User: The target is the ribosome silencing factor from Planctomycetota.

Target sequence: MPTMQQVSEIVDKVRTRLKDAESDGVYLKVVDERLDDDWLYIVVAPTRPGVRASDHARLMSRVERELRQQGDDKVLLVPAIED

Starting nanobody, numbered sequentially along the chain: QVQLVESGGGSVQAGGSLRLSCAASGYTVSTFLTAWFRQAPGKGDERVAVILPRLGSTNYADSVKGRFTISQDNAKNTVYLQMNSLKPEDTALYYCASIRYGSDGNLNINWGQGTQVTVSS

Backbone model:
Amino acid sequence: MPTMQQVSEIVDKVRTRLKDAESDGVYLKVVDERLDDDWLYIVVAPTRPGVRASDHARLMSRVERELRQQGDDKVLLVPAIED
Amino acid sequence: QVQLVESGGGSVQAGGSLRLSCAASGYTVSTFLTAWFRQAPGKGDERVAVILPRLGSTNYADSVKGRFTISQDNAKNTVYLQMNSLKPEDTALYYCASIRYGSDGNLNINWGQGTQVTVSS
Repeated sequence: MPTMQQVSEIVDKVRTRLKDAESDGVYLKVVDERLDDDWLYIVVAPTRPGVRASDHARLMSRVERELRQQGDDKVLLVPAIED
Repeated sequence: QVQLVESGGGSVQAGGSLRLSCAASGYTVSTFLTAWFRQAPGKGDERVAVILPRLGSTNYADSVKGRFTISQDNAKNTVYLQMNSLKPEDTALYYCASIRYGSDGNLNINWGQGTQVTVSS
């Protein structure tokens, strides 16, 4: 079970990676997170119109992979659904 | 009641193909993220494929790119994982999850129970 400090550190890693991706033209931000049954779900949403769905998916998968390589293997990024 | 039921697992020779199904009830698959995971004995979980809601963009783990395809049939409310060119290292319990974060801030998370895939050399 990750501690609250460990959760905060993982979320900060995600924020940093999303910020870095802005140089590649992909604009996502963290909008929520939830720890449930040992999994950390990090909710992301576009910060601008026109973010391509393929870039959205690629960036989320890349961030998850990089976190897994650092030992954070129970993290899933989830898109926010606009109503 | 929300349910996810996996099917299509089994035993196949290396080089063979299988198609896994993740049949959903109680929600519309196109409004959820669906992901396929696998767990081999003594190893951690690996997310092998994901399909995003609405436009259905996909992404894959490097270990399965070019061999596995995730797809969605909205009429049957089912997500598929087509697995081609199977290798012994693809042997695992495969399971699906569906996740939606709604505008009300609720996170809806559903896990299936899994279907075994065994690939013999």

Every structure and outcome here is a computed prediction, not a laboratory measurement.

What is the binding outcome of R100I with Y101F, in the binder's CDR3?

Reply: Predicted binding is greatly impaired, so the starting design stays the parent. Its Arg100 forms a salt bridge with target Asp83, while its Tyr101 hydrogen-bonds to target Asp32 and rests against Val43 and Ala80. The mutations remove a charge and a hydroxyl suited to those acids. The variant cannot be placed reliably, so that explanation is an inference.

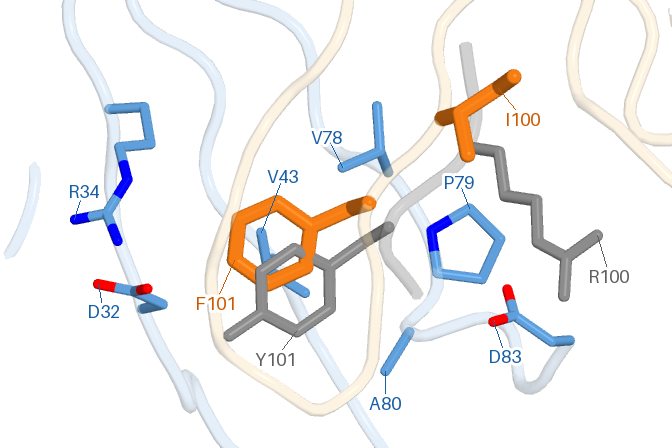
R100I and Y101F near target Asp32, Val43, Ala80 and Asp83, with old side chains gray, new ones orange and target residues blue. In every panel, a dashed line is a polar contact in that particular model; a bond that most other predictions lack is treated as absent in the text.

User: If we swap in L33Y in CDR1 and S57F in CDR2, does the binder hold on any differently?

Reply: Yes, it is predicted to hold less well, and the parent stays. Binder Tyr33 touches target Pro79, as leucine does. Binder Phe57 meets target Ala57 and Ser61, but gives up serine's contact with Ala53 and its hydrogen bond to the target's Ser54 backbone. Neighbouring CDR2 contacts shift too, perhaps to accommodate the rings.

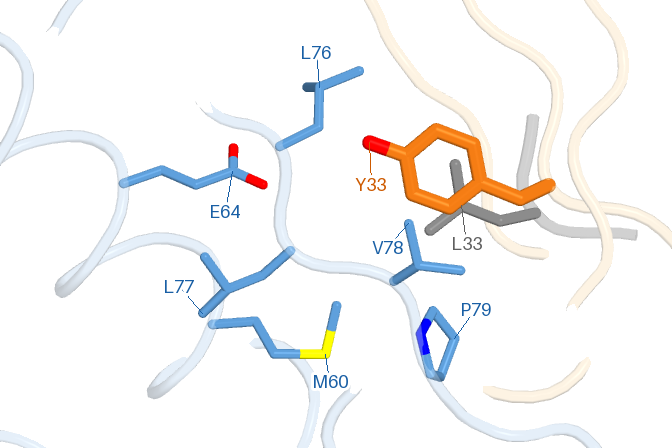
L33Y beside target Met60, Leu76, Val78 and Pro79.

User: Which way do T31E in CDR1 and R100Q in CDR3 shift affinity?

Reply: Neither way; predicted affinity is about the same, and the parent stays. Binder position 31 loses only a glancing contact with target Ile81. Binder Gln100 lies against that isoleucine instead of pairing with target Asp83, which also loses its hydrogen bond from binder Ser103. The salt bridge thus appears dispensable here.

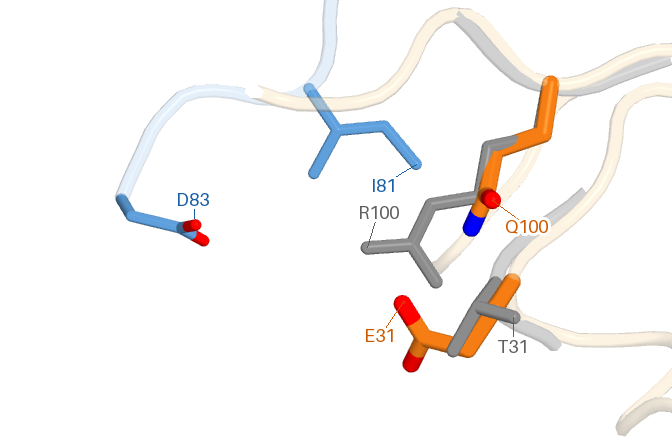
T31E and R100Q with target Ile81 and Asp83.

User: Is R54S, in CDR2, beneficial, detrimental or neutral?

Reply: Strongly beneficial in the prediction, and this variant becomes the parent. Binder Arg54 only grazes target Glu82, and serine only grazes Pro79 and Ile81. The gain may come from the loop resettling: binder Leu55 picks up target His56, Ala57 and Pro79, while binder Leu52 leaves Ala57 and binder Pro53 leaves Pro79 and Ile81.

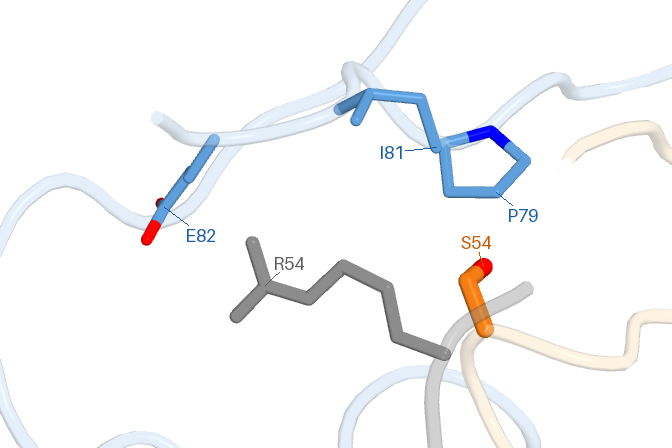
R54S near target Pro79, Ile81 and Glu82.

User: Relative to the parent, would L52Y in CDR2 with D104S in CDR3 raise or lower binding?

Reply: They are expected to raise it, and both carry forward. Binder Leu52 touches target Pro79, while the larger tyrosine also reaches Met60, a hydrophobic partner well suited to a ring. Binder position 104 has no lasting contact either way. Tyrosine offers the visible explanation, but removing the aspartate's charge could also contribute.

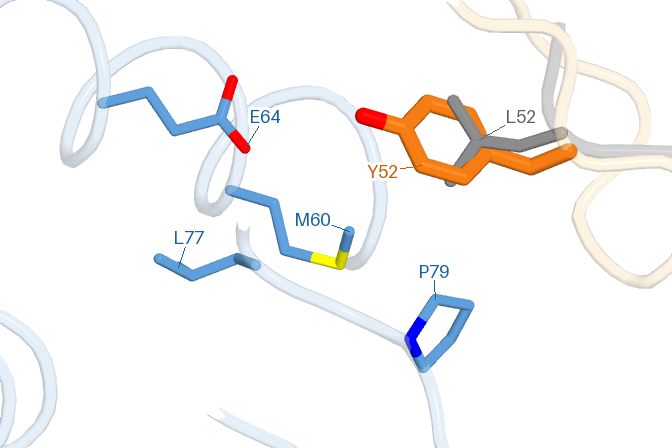
L52Y among target Met60, Glu64, Leu77 and Pro79.

User: How would you characterise the outcome of N106I with N108T, in CDR3?

Reply: Predicted binding improves, and both mutations join the parent. Neither binder position engages the target consistently, before or after, so contacts do not explain the gain. The beta-branched side chains might favor a useful loop shape, though that is conjecture.

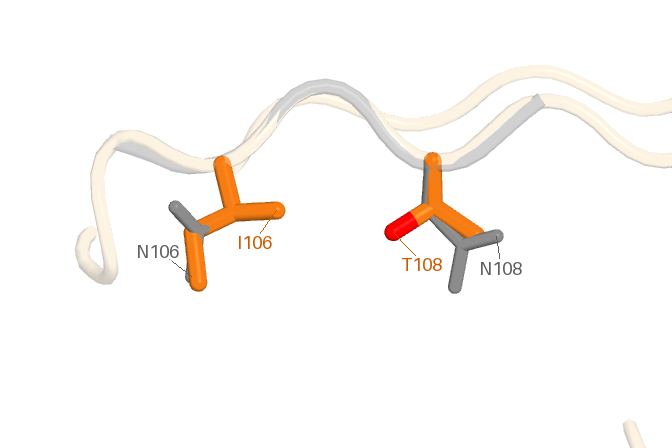
N106I and N108T, with no target residue near enough to show.

User: Does swapping in L33M in CDR1 and L107S in CDR3 change the binder's hold?

Reply: Yes, the modelled hold is far weaker, and neither is kept. Binder Leu107 lies against target Arg34 and Tyr41, with a backbone hydrogen bond to Arg34. Serine keeps none of this, suggesting that the hydrophobic side chain helps seat the backbone. Binder Met33 retains target Val78 and adds Leu76, but framework contacts rearrange, and either mutation could be costly.

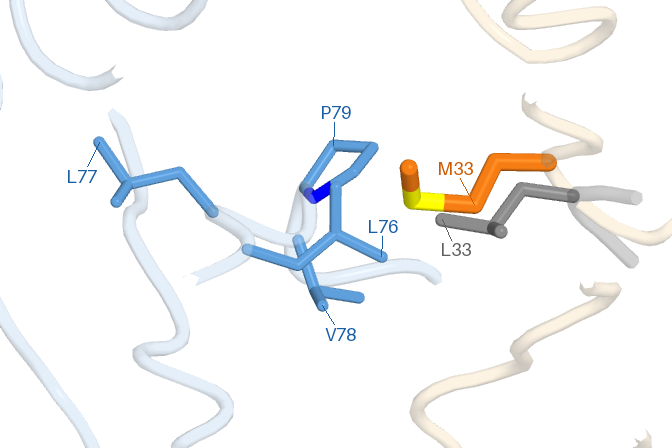
L33M beside target Leu76, Leu77, Val78 and Pro79.

User: In which direction does L33F alone move affinity?

Reply: Downward; predicted affinity drops sharply, so leucine stays. Binder Phe33 keeps target Val78 and adds Pro79, yet binder Leu55 loses target Met60 and binder Arg47 loses target Trp39. Both losses also occur in the Met33 variant, suggesting that side-chain shape here affects how the whole nanobody sits.

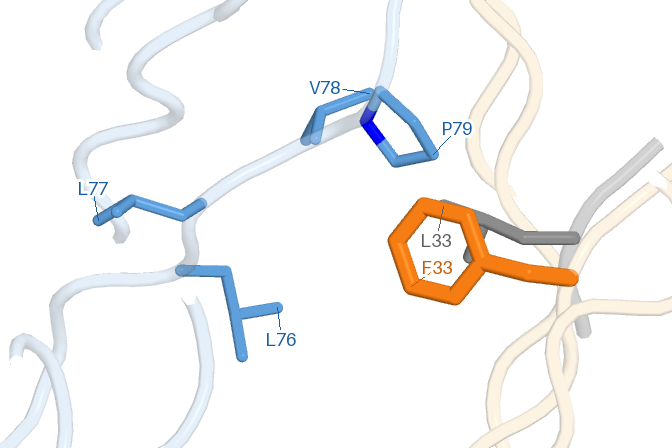
L33F beside target Leu76, Leu77, Val78 and Pro79.

User: Choose a label for S54R in CDR2 with G102M in CDR3: beneficial, detrimental or neutral.

Reply: Detrimental, as predicted, and the parent stays. The restored binder Arg54 leans on target Ile81, while Met102 keeps glycine's faint contact with target Asp83 but not Ile81. The decline agrees with the earlier preference for serine over arginine, though methionine's share cannot be separated.

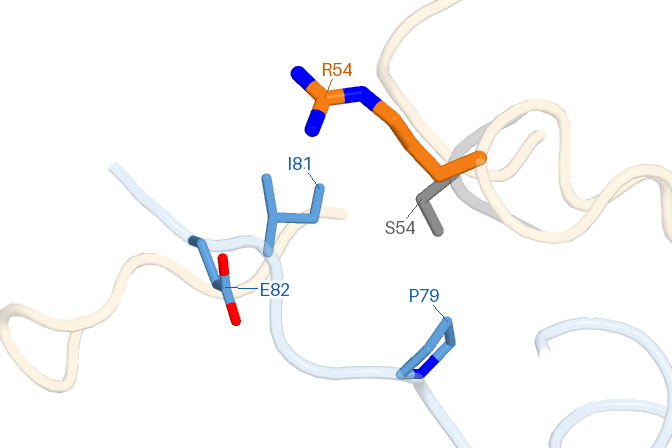
S54R near target Pro79, Ile81 and Glu82.

User: Would S54N in CDR2 with I109V in CDR3 raise or lower binding against the parent?

Reply: They are expected to lower it, and both are dropped. Binder Ile109 spans target Asp36 and Tyr41, whereas valine, one carbon smaller, reaches only Tyr41. Binder Asn54 settles against target Ile81, but binder Asn59 loses its hydrogen bond to target Glu64, and binder Leu55 leaves Met60. Either the shorter reach or a shifted CDR2 could be responsible.

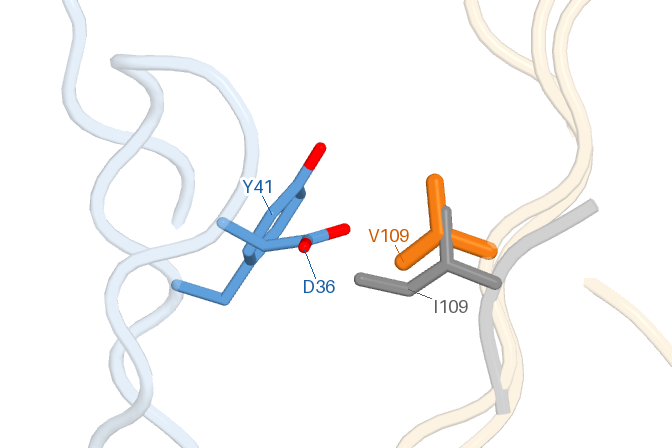
I109V with target Asp36 and Tyr41.

User: Characterise the outcome of Y52A with L55F, both in CDR2.

Reply: Computed binding is severely impaired, so the parent stays. Binder Tyr52 and Leu55 together cover target Met60 and Pro79, with the leucine also against Ala53, His56 and Ala57 on the target helix. Neither replacement maintains contact. Alanine may be too short and phenylalanine poorly shaped for this patch, but their effects are not isolated.

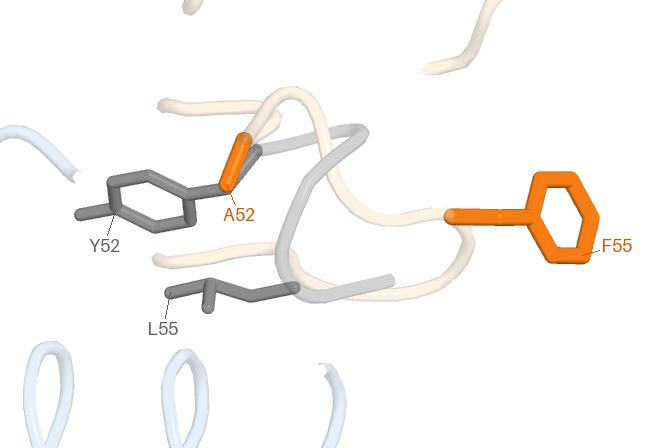
Y52A and L55F, with the old binder overlaid on the new pose and no target residue near enough to show.

User: With L107R and I109F in CDR3, does the binder hold on differently?

Reply: Yes, its predicted hold weakens greatly, and neither carries forward. In the parent, binder Leu107 and Ile109 both meet target Tyr41 and reach Arg34 and Asp36, respectively. No dependable pose emerges for the variant. Plausibly, the new arginine repels target Arg34, or phenylalanine crowds the strand surface.

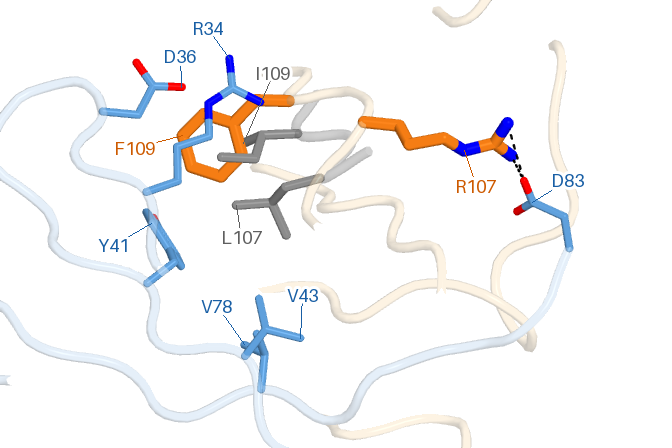
L107R and I109F near target Arg34, Asp36 and Tyr41.

User: Predict how G102V with S103P, in CDR3, shifts affinity.

Reply: Downward; modelled affinity drops, and the parent stays. Binder Ser103 hydrogen-bonds to target Asp83 through both backbone and side chain. Proline has neither an amide hydrogen nor a hydroxyl, and merely brushes target Ile81 and Asp83. Binder Val102 also loses glycine's light contacts with that pair.

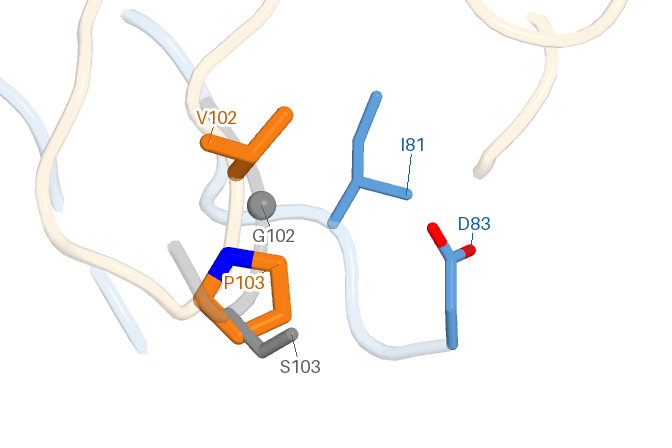
G102V and S103P with target Ile81 and Asp83.

User: Which label fits S103P alone: beneficial, detrimental or neutral?

Reply: Detrimental in the prediction, so serine stays. Binder Pro103 rests against target Asp83 without either hydrogen bond, and binder Leu55 again loses target Met60. Proline is therefore unfavorable even with binder Gly102 intact, probably because nonpolar contact poorly replaces bonds to a carboxylate.

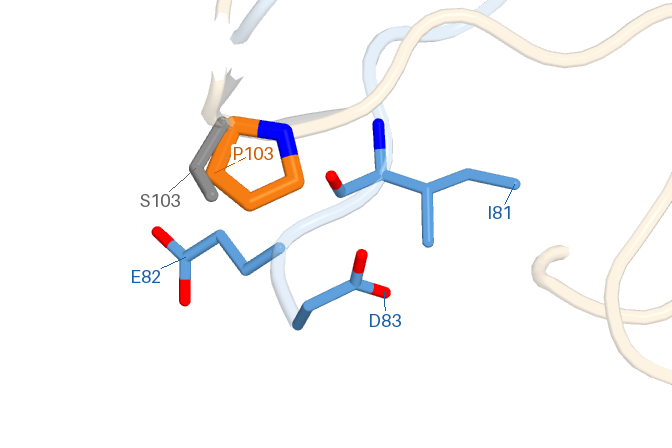
S103P near target Ile81, Glu82 and Asp83.

User: Relative to the parent, would Y52R with N59D, in CDR2, raise or lower binding?

Reply: Neither; expected binding is about unchanged, and the parent stays. Binder Arg52 preserves contact with target Met60 and Pro79, adding a salt bridge to Glu64 and a hydrogen bond to the Leu77 backbone. Binder Asp59 still bonds to target Ser61, but puts a negative charge near Glu64, where asparagine makes a hydrogen bond. Gain and penalty may cancel.

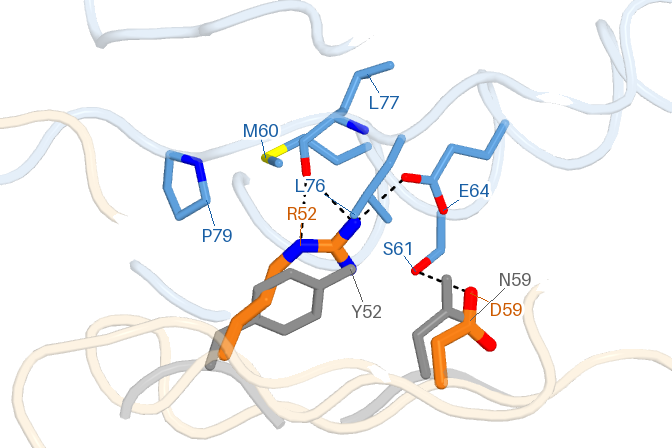
Y52R and N59D among target Met60, Ser61, Glu64, Leu77 and Pro79.

User: If we swap in V50L and S54Y, in CDR2, does the hold change?

Reply: Not really; the predicted hold is much the same, and neither is adopted. Binder Leu50 and Tyr54 turn marginal contacts into fuller ones with target Leu76 and Ile81, respectively, and binder Tyr52 gains a hydrogen bond to target Ser61. However, binder Leu55 loses target His56 and Ala57, possibly offsetting this. Bulk at binder position 54 can evidently be accommodated in this pairing.

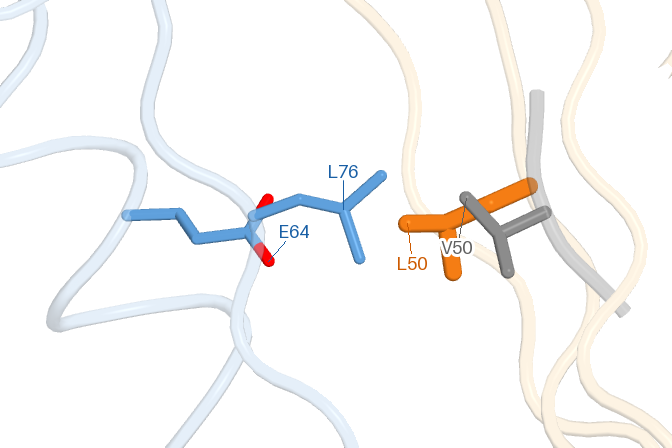
V50L near target Glu64 and Leu76.

User: Which design is best overall?

Reply: The one carrying L52Y, R54S, D104S, N106I and N108T. It is predicted to bind far better than the start, with a confidently modelled interface.

Its sequence: QVQLVESGGGSVQAGGSLRLSCAASGYTVSTFLTAWFRQAPGKGDERVAVIYPSLGSTNYADSVKGRFTISQDNAKNTVYLQMNSLKPEDTALYYCASIRYGSSGILTINWGQGTQVTVSS

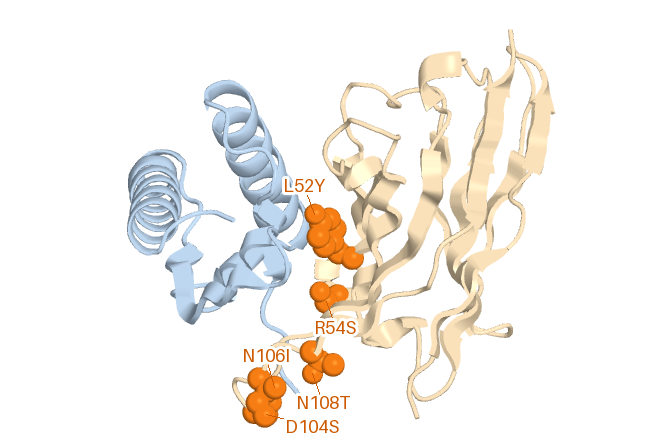
The whole final complex, with the target pale blue, the binder pale orange and side chains that differ from the start as orange spheres.

User: What does this target want from a binder?

Reply: The predictions favor closely fitted hydrophobic side chains in two areas. Binder Tyr52 and Leu55 cover target Met60 and Pro79, with Leu55 extending along the helix. Position 52 seems to need reach, since arginine also serves when paired with N59D. On the target strands, binder Leu33, Ile99, Leu107 and Ile109 supply branched aliphatic contacts around Tyr41 and Val78, while framework Phe37 meets target Trp39.

They also favor polar partners for the target's acids: binder Tyr101 for Asp32, binder Ser103 for Asp83, and binder Asn59 and Arg47 for Glu64. The salt bridge from binder Arg100 appears optional. Positions with little contact matter too: serine is much preferred to arginine at binder position 54, and Ile106 with Thr108 helps as a pair.

The predictions argue directly against binder Phe33 and Pro103. From paired mutations, they also caution against making 100 and 101 both nonpolar, shrinking 52 while enlarging 55, putting a polar or charged residue at 107, or resizing 109.